The target is a BlaI/MecI/CopY family transcriptional regulator from Actinomycetes. The site on it consists mainly of strands and neighbouring loops, with a few helical residues.

Target sequence: MSAESPAREPSVERSSGGAARRRPGMLEDEVLAVLWTAGRAMTPAEVRGRLDDRLAYTTVMSTLARMHRKGLVSRRPVKKGYSYLPTVDEASHTARAMTDLLSRRHDHAGVLARFVSSLSPEDEALLQRMLGGGEDA

The binder is an antibody Fv, its heavy and light chains each numbered sequentially.

Starting design: VH: EVQLVQSGAEVKKPGESLKISCKGSGYSFFAIDIGWVRQMPGKGLEWMGQIHPIGLFTEYSPSFQGQVTISADKSITTAYLQWSSLKASDTAMYYCARQDYVRGGTLLSWGQGTLVTVSS VL: DIVMTQTPLSSPVTLGQPASISCRSSQSLEDEEGTNYLSWLQQRPGQPPRLLIYEASKRFSGVPDRFSGSGAGTDFTLKISRVEAEDVGVYYCMQSMETPPTFGGGTKVEIK

The target's strands present Arg75, Arg76, Pro77, Tyr82, Leu85 and Pro86. Its loops add Gly39 and Thr87 to Asp89, and its helices add Trp36 and His68. All structures and outcomes here are computed predictions, assessed at the interface, rather than measurements. Each variant is compared with the current lead, initially the starting design.

Does heavy glutamate 59 to arginine give the binder better affinity? No, predicted affinity is poorer. Heavy Glu59 forms a salt bridge with target Arg76, whereas the variant cannot be placed reliably. Arginine probably turns an attraction into repulsion between positive charges.

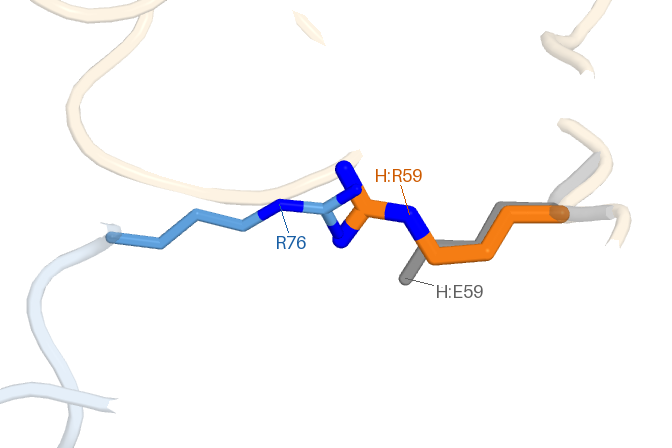
Heavy glutamate 59 to arginine, overlaid on the earlier pose, with the old side chain gray, the new one orange and target Arg76 blue. Only one of the repeated predictions is pictured each time, with dashes for its possible hydrogen bonds; only those that persist from model to model count as bonds in the text.

Briefly, what does light glutamate 32 to valine do to binding? It improves predicted binding, and this variant becomes the current lead. The glutamate only grazes target Gly81 and Tyr82, and the valine only grazes Tyr82, so these contacts do not explain the gain.

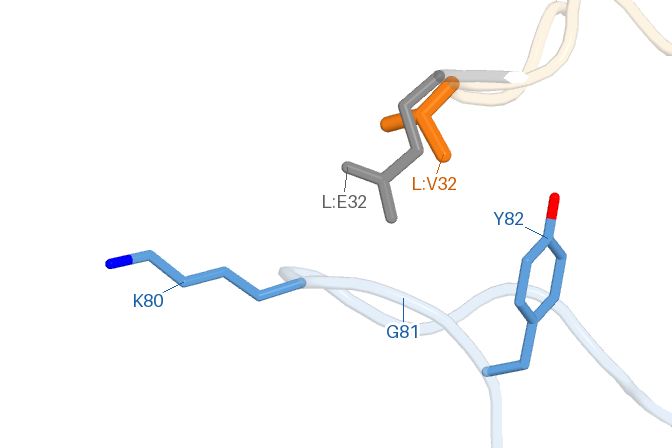
Light glutamate 32 to valine, with target Lys80, Gly81 and Tyr82.

Heavy phenylalanine 57 to glutamate plus light tyrosine 37 to phenylalanine makes a better binder: agree or disagree? Disagree; it is predicted to bind far worse. In the lead, heavy Phe57 rests against target Gly39 and Arg40, and light Tyr37 against target Pro77. The variant has no dependable pose, and the added charge, lost ring or missing hydroxyl could each be responsible.

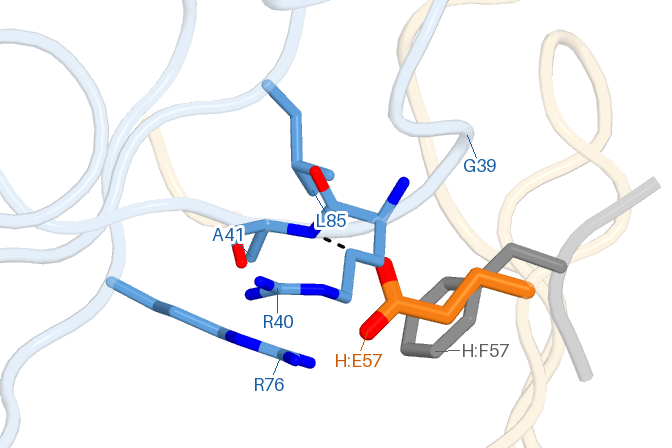
Heavy phenylalanine 57 to glutamate, with target Gly39, Arg40 and Leu85.

Would the binder bind better or worse after light tyrosine 37 to histidine? Neither; binding is expected to be similar, and the lead keeps tyrosine. Both rings lie against target Pro77, suggesting that a smaller ring covers the proline adequately. Elsewhere, heavy Ile54 picks up target Thr87 and light Val32 picks up target Gly81, while heavy Phe30 leaves target Asp89.

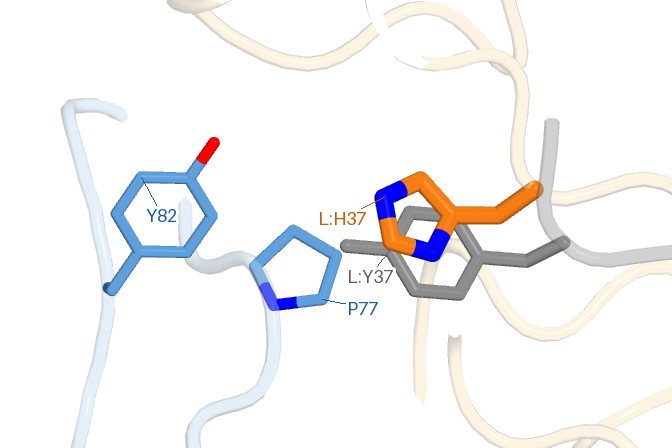
Light tyrosine 37 to histidine, with target Pro77 and Tyr82.

Does light glutamate 33 to aspartate make the association less stable? Yes, the modelled association is far less stable. Light Glu33 makes a salt bridge with target Arg75 and leans on target Tyr82. Aspartate keeps the charge but is one methylene shorter, so it may lack the reach, though the variant's placement is too uncertain to confirm this.

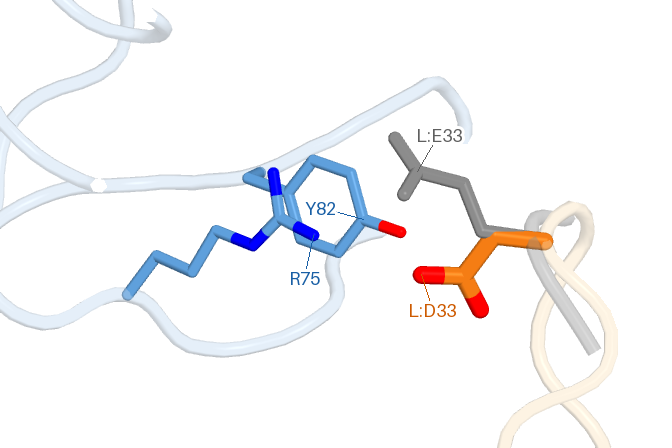
Light glutamate 33 to aspartate, overlaid on the earlier pose, with target Arg75 and Tyr82.

Might heavy isoleucine 54 to methionine, together with light aspartate 31 to tyrosine, make a weaker binder? Yes, a much weaker one in the prediction, with no trustworthy pose. In the lead, heavy Ile54 nestles against target Trp36, Pro86 and Asp89, while light Asp31 touches and hydrogen-bonds to target Tyr82. A bulky tyrosine could disrupt that bond, and flexible methionine could fit less snugly, but their effects cannot be separated.

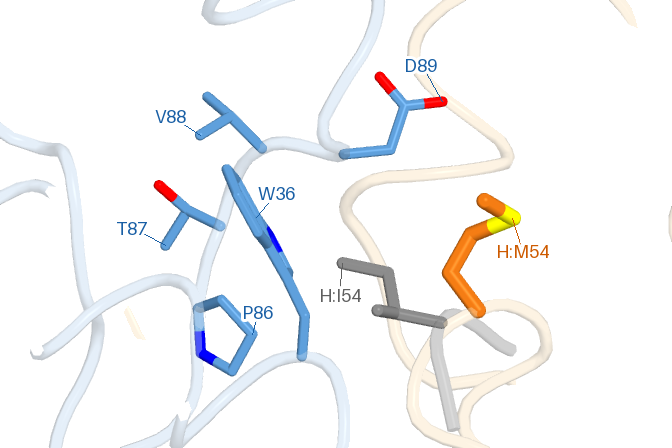
Heavy isoleucine 54 to methionine, overlaid on the earlier pose, with target Trp36 and Pro86 to Asp89.

Does heavy alanine 31 to tyrosine with light aspartate 31 to leucine give better affinity than the current lead has? No, computed affinity is far poorer, and the binding geometry is unresolved. Heavy Ala31 just brushes target Thr87, where tyrosine might crowd the loop. Leucine's side chain cannot replace the hydrogen bond from light Asp31 to target Tyr82. Either substitution could account for the loss.

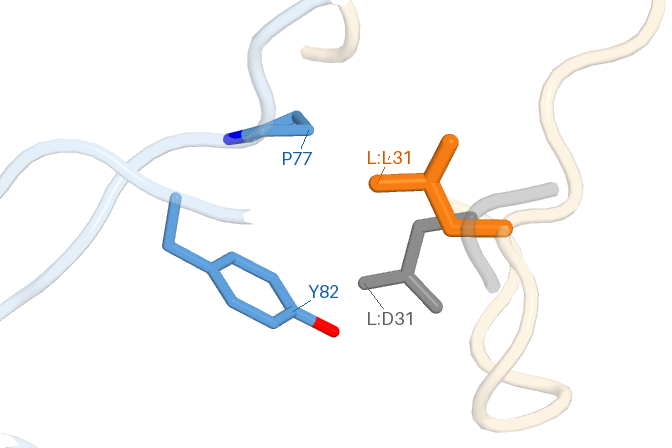
Light aspartate 31 to leucine, overlaid on the earlier pose, with target Pro77 and Tyr82.

In short, how does heavy tyrosine 101 to methionine affect binding? It has no clear predicted effect, so the lead is unchanged. Methionine lies along target Arg76 as tyrosine does, suggesting that this contact needs no aromatic ring. Heavy Ile54 again gains target Thr87 as heavy Phe30 loses target Asp89.

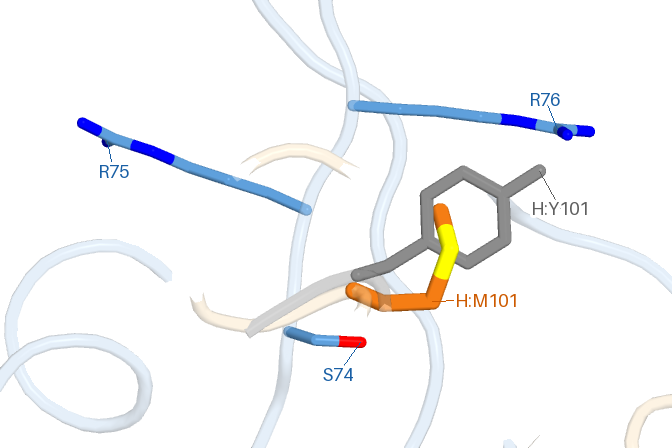
Heavy tyrosine 101 to methionine, with target Ser74, Arg75 and Arg76.

Heavy phenylalanine 30 to threonine plus heavy glycine 55 to phenylalanine beats the current lead: agree or disagree? Agree; it is predicted to bind far better, and both substitutions are carried forward. Heavy Gly55 scarcely reaches target Gly39, whereas the new ring settles against target Trp36, Gly39, Leu85 and Pro86. Heavy Phe30 presses on target Asp89, while threonine merely skims that loop.

Other contacts shift too. Heavy Phe57 moves from target Gly39 and Arg40 to Leu85, and heavy Tyr101 gains a backbone-to-backbone hydrogen bond with target Arg75. Covering a largely hydrophobic patch with phenylalanine is a plausible source of the gain, but neither substitution is tested alone.

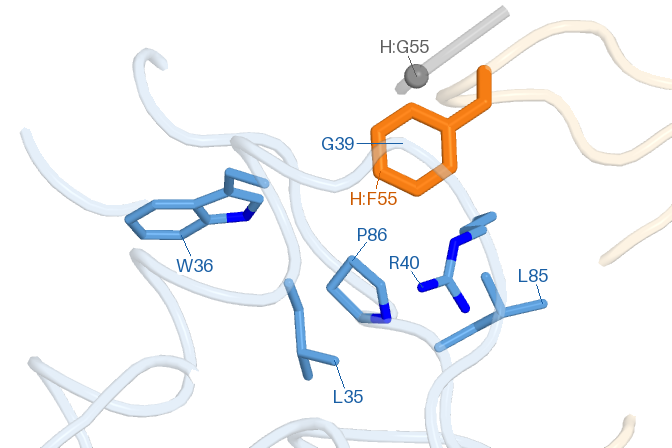
Heavy glycine 55 to phenylalanine, with target Trp36, Gly39, Leu85 and Pro86.

Would binding be better or worse after heavy histidine 52 to isoleucine and light aspartate 31 to asparagine? Far worse, according to the prediction, which finds no convincing placement. In the lead, heavy His52 sits against target Leu85, and light Asp31 hydrogen-bonds to target Tyr82. Branched isoleucine may fit poorly in place of a flat ring, or neutral asparagine may be a poorer hydrogen-bond acceptor than aspartate.

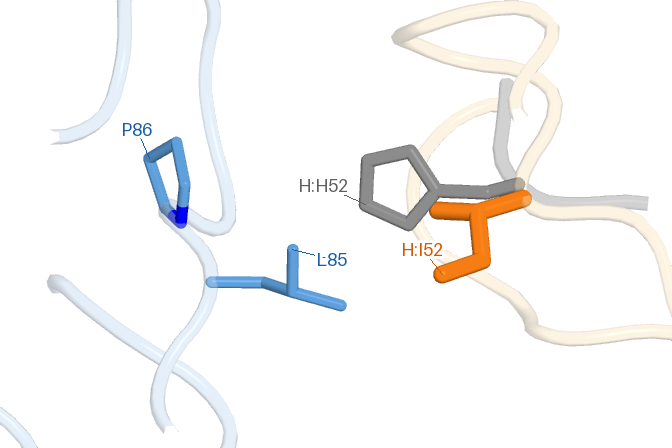
Heavy histidine 52 to isoleucine, with target Leu85 and Pro86.

Does light glutamate 33 to phenylalanine destabilize the association? Yes, its predicted stability falls sharply, and the pose becomes uncertain. A ring might still touch target Tyr82, but it cannot replace glutamate's salt bridge with target Arg75. Taken with the aspartate variant, this suggests that both charge and length matter here.

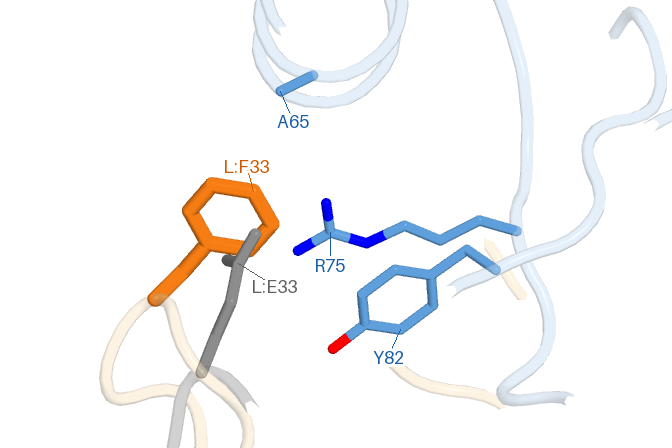
Light glutamate 33 to phenylalanine, with target Ala65, Arg75 and Tyr82.

Might heavy isoleucine 54 to threonine, paired with light methionine 97 to glutamine, weaken the binder? Yes, it is expected to be much weaker. Heavy Ile54 spans target Pro86 to Asp89, and light Met97 covers target Pro77. Both substitutions put polar groups where nonpolar side chains pack, a possible cost, but without a reliable pose or separate tests the cause stays open.

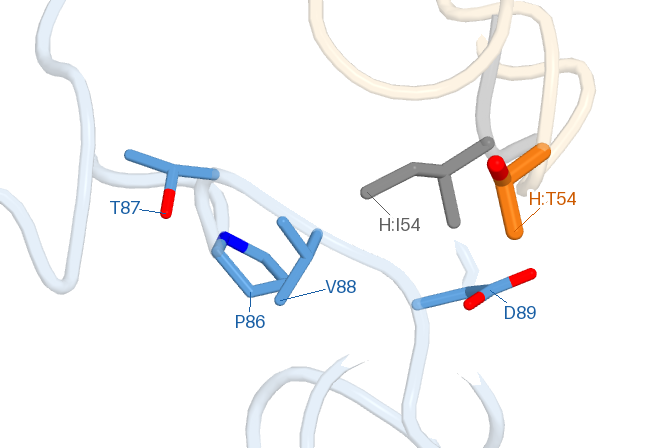
Heavy isoleucine 54 to threonine, with target Pro86, Thr87, Val88 and Asp89.

Does heavy tyrosine 101 to phenylalanine give better affinity? No, predicted affinity is about equal, and tyrosine stays. Both residues rest on target Arg76 and hydrogen-bond through the backbone to target Arg75. Since phenylalanine preserves these contacts, the hydroxyl appears dispensable.

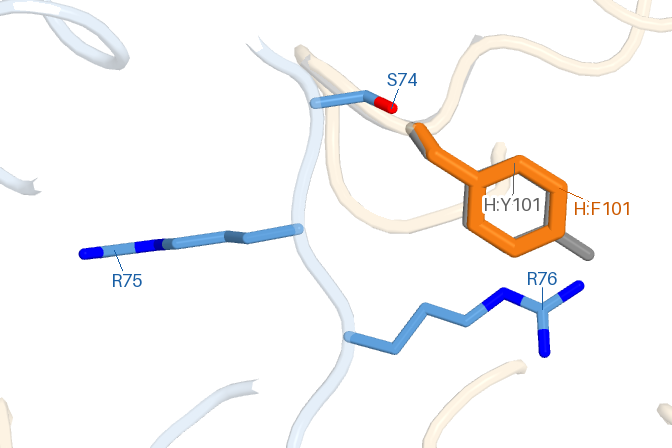
Heavy tyrosine 101 to phenylalanine, with target Ser74, Arg75 and Arg76.

Briefly, what do heavy valine 102 to arginine and light methionine 97 to phenylalanine do to binding? They greatly impair it in the model. Arginine keeps valine's contacts with target Gly71 and Ser74 and adds Thr87, but the backbone hydrogen bond to target His68 disappears. Phenylalanine meets target Pro77 as methionine does. The lost bond or the extra bulk at either position may be to blame.

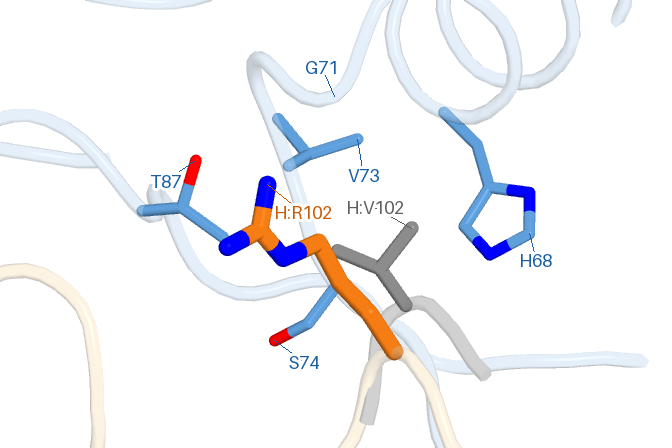
Heavy valine 102 to arginine, with target His68, Gly71, Ser74 and Thr87.

Heavy phenylalanine 57 to leucine makes a better binder than the current lead: agree or disagree? Agree; predicted binding improves, and leucine is kept. Phenylalanine packs against target Leu85, whereas leucine only brushes target Gly39, Arg40 and Leu85. Meanwhile, heavy His52 regains a hydrogen bond to the backbone of target Pro86, also present in the starting design. The smaller side chain may give its loop room to settle.

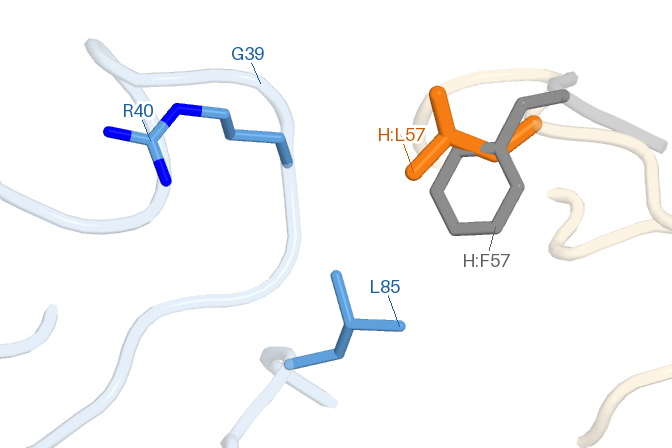
Heavy phenylalanine 57 to leucine, with target Gly39, Arg40 and Leu85.

The best design overall combines light glutamate 32 to valine with heavy phenylalanine 30 to threonine, heavy glycine 55 to phenylalanine and heavy phenylalanine 57 to leucine. It is predicted to bind far better than the start, with moderate confidence in its modelled interface.

Final design: VH: EVQLVQSGAEVKKPGESLKISCKGSGYSFTAIDIGWVRQMPGKGLEWMGQIHPIFLLTEYSPSFQGQVTISADKSITTAYLQWSSLKASDTAMYYCARQDYVRGGTLLSWGQGTLVTVSS VL: DIVMTQTPLSSPVTLGQPASISCRSSQSLEDVEGTNYLSWLQQRPGQPPRLLIYEASKRFSGVPDRFSGSGAGTDFTLKISRVEAEDVGVYYCMQSMETPPTFGGGTKVEIK

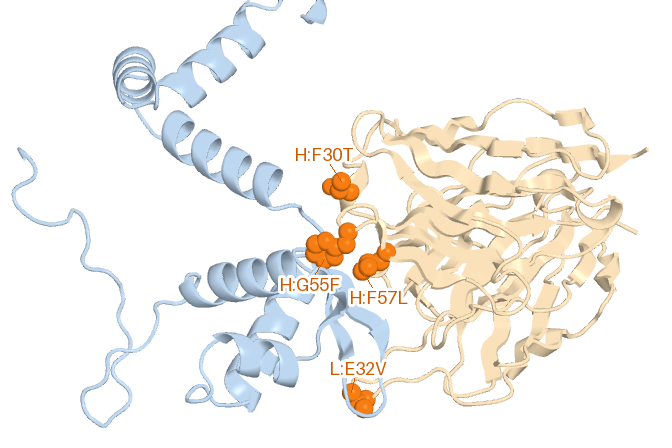
The whole final complex, with the target pale blue, the binder pale orange and side chains that differ from the start as orange spheres.

Against this target, the predictions favor nonpolar packing supported by well-placed acids. Heavy Ile54 and Phe55 cover the target surface around Trp36 and Leu85 to Asp89, although the benefit of heavy Phe55 is seen only alongside heavy Thr30. Leucine is preferred to phenylalanine at heavy 57, and valine to glutamate at light 32. Glutamates at heavy 59 and light 33 pair with target Arg76 and Arg75, respectively.

On the less direct evidence of paired substitutions, the predictions also favor keeping light Asp31 for target Tyr82, light Met97 for target Pro77, heavy His52 for target Leu85 and Pro86, and compact heavy Val102 near target His68. There is more freedom at light 37, which accepts histidine, and heavy 101, which accepts methionine or phenylalanine. The changes to avoid are placing a positive charge opposite target Arg76, shortening or removing the acid that reaches target Arg75 and, more tentatively, making the nonpolar packing residues polar.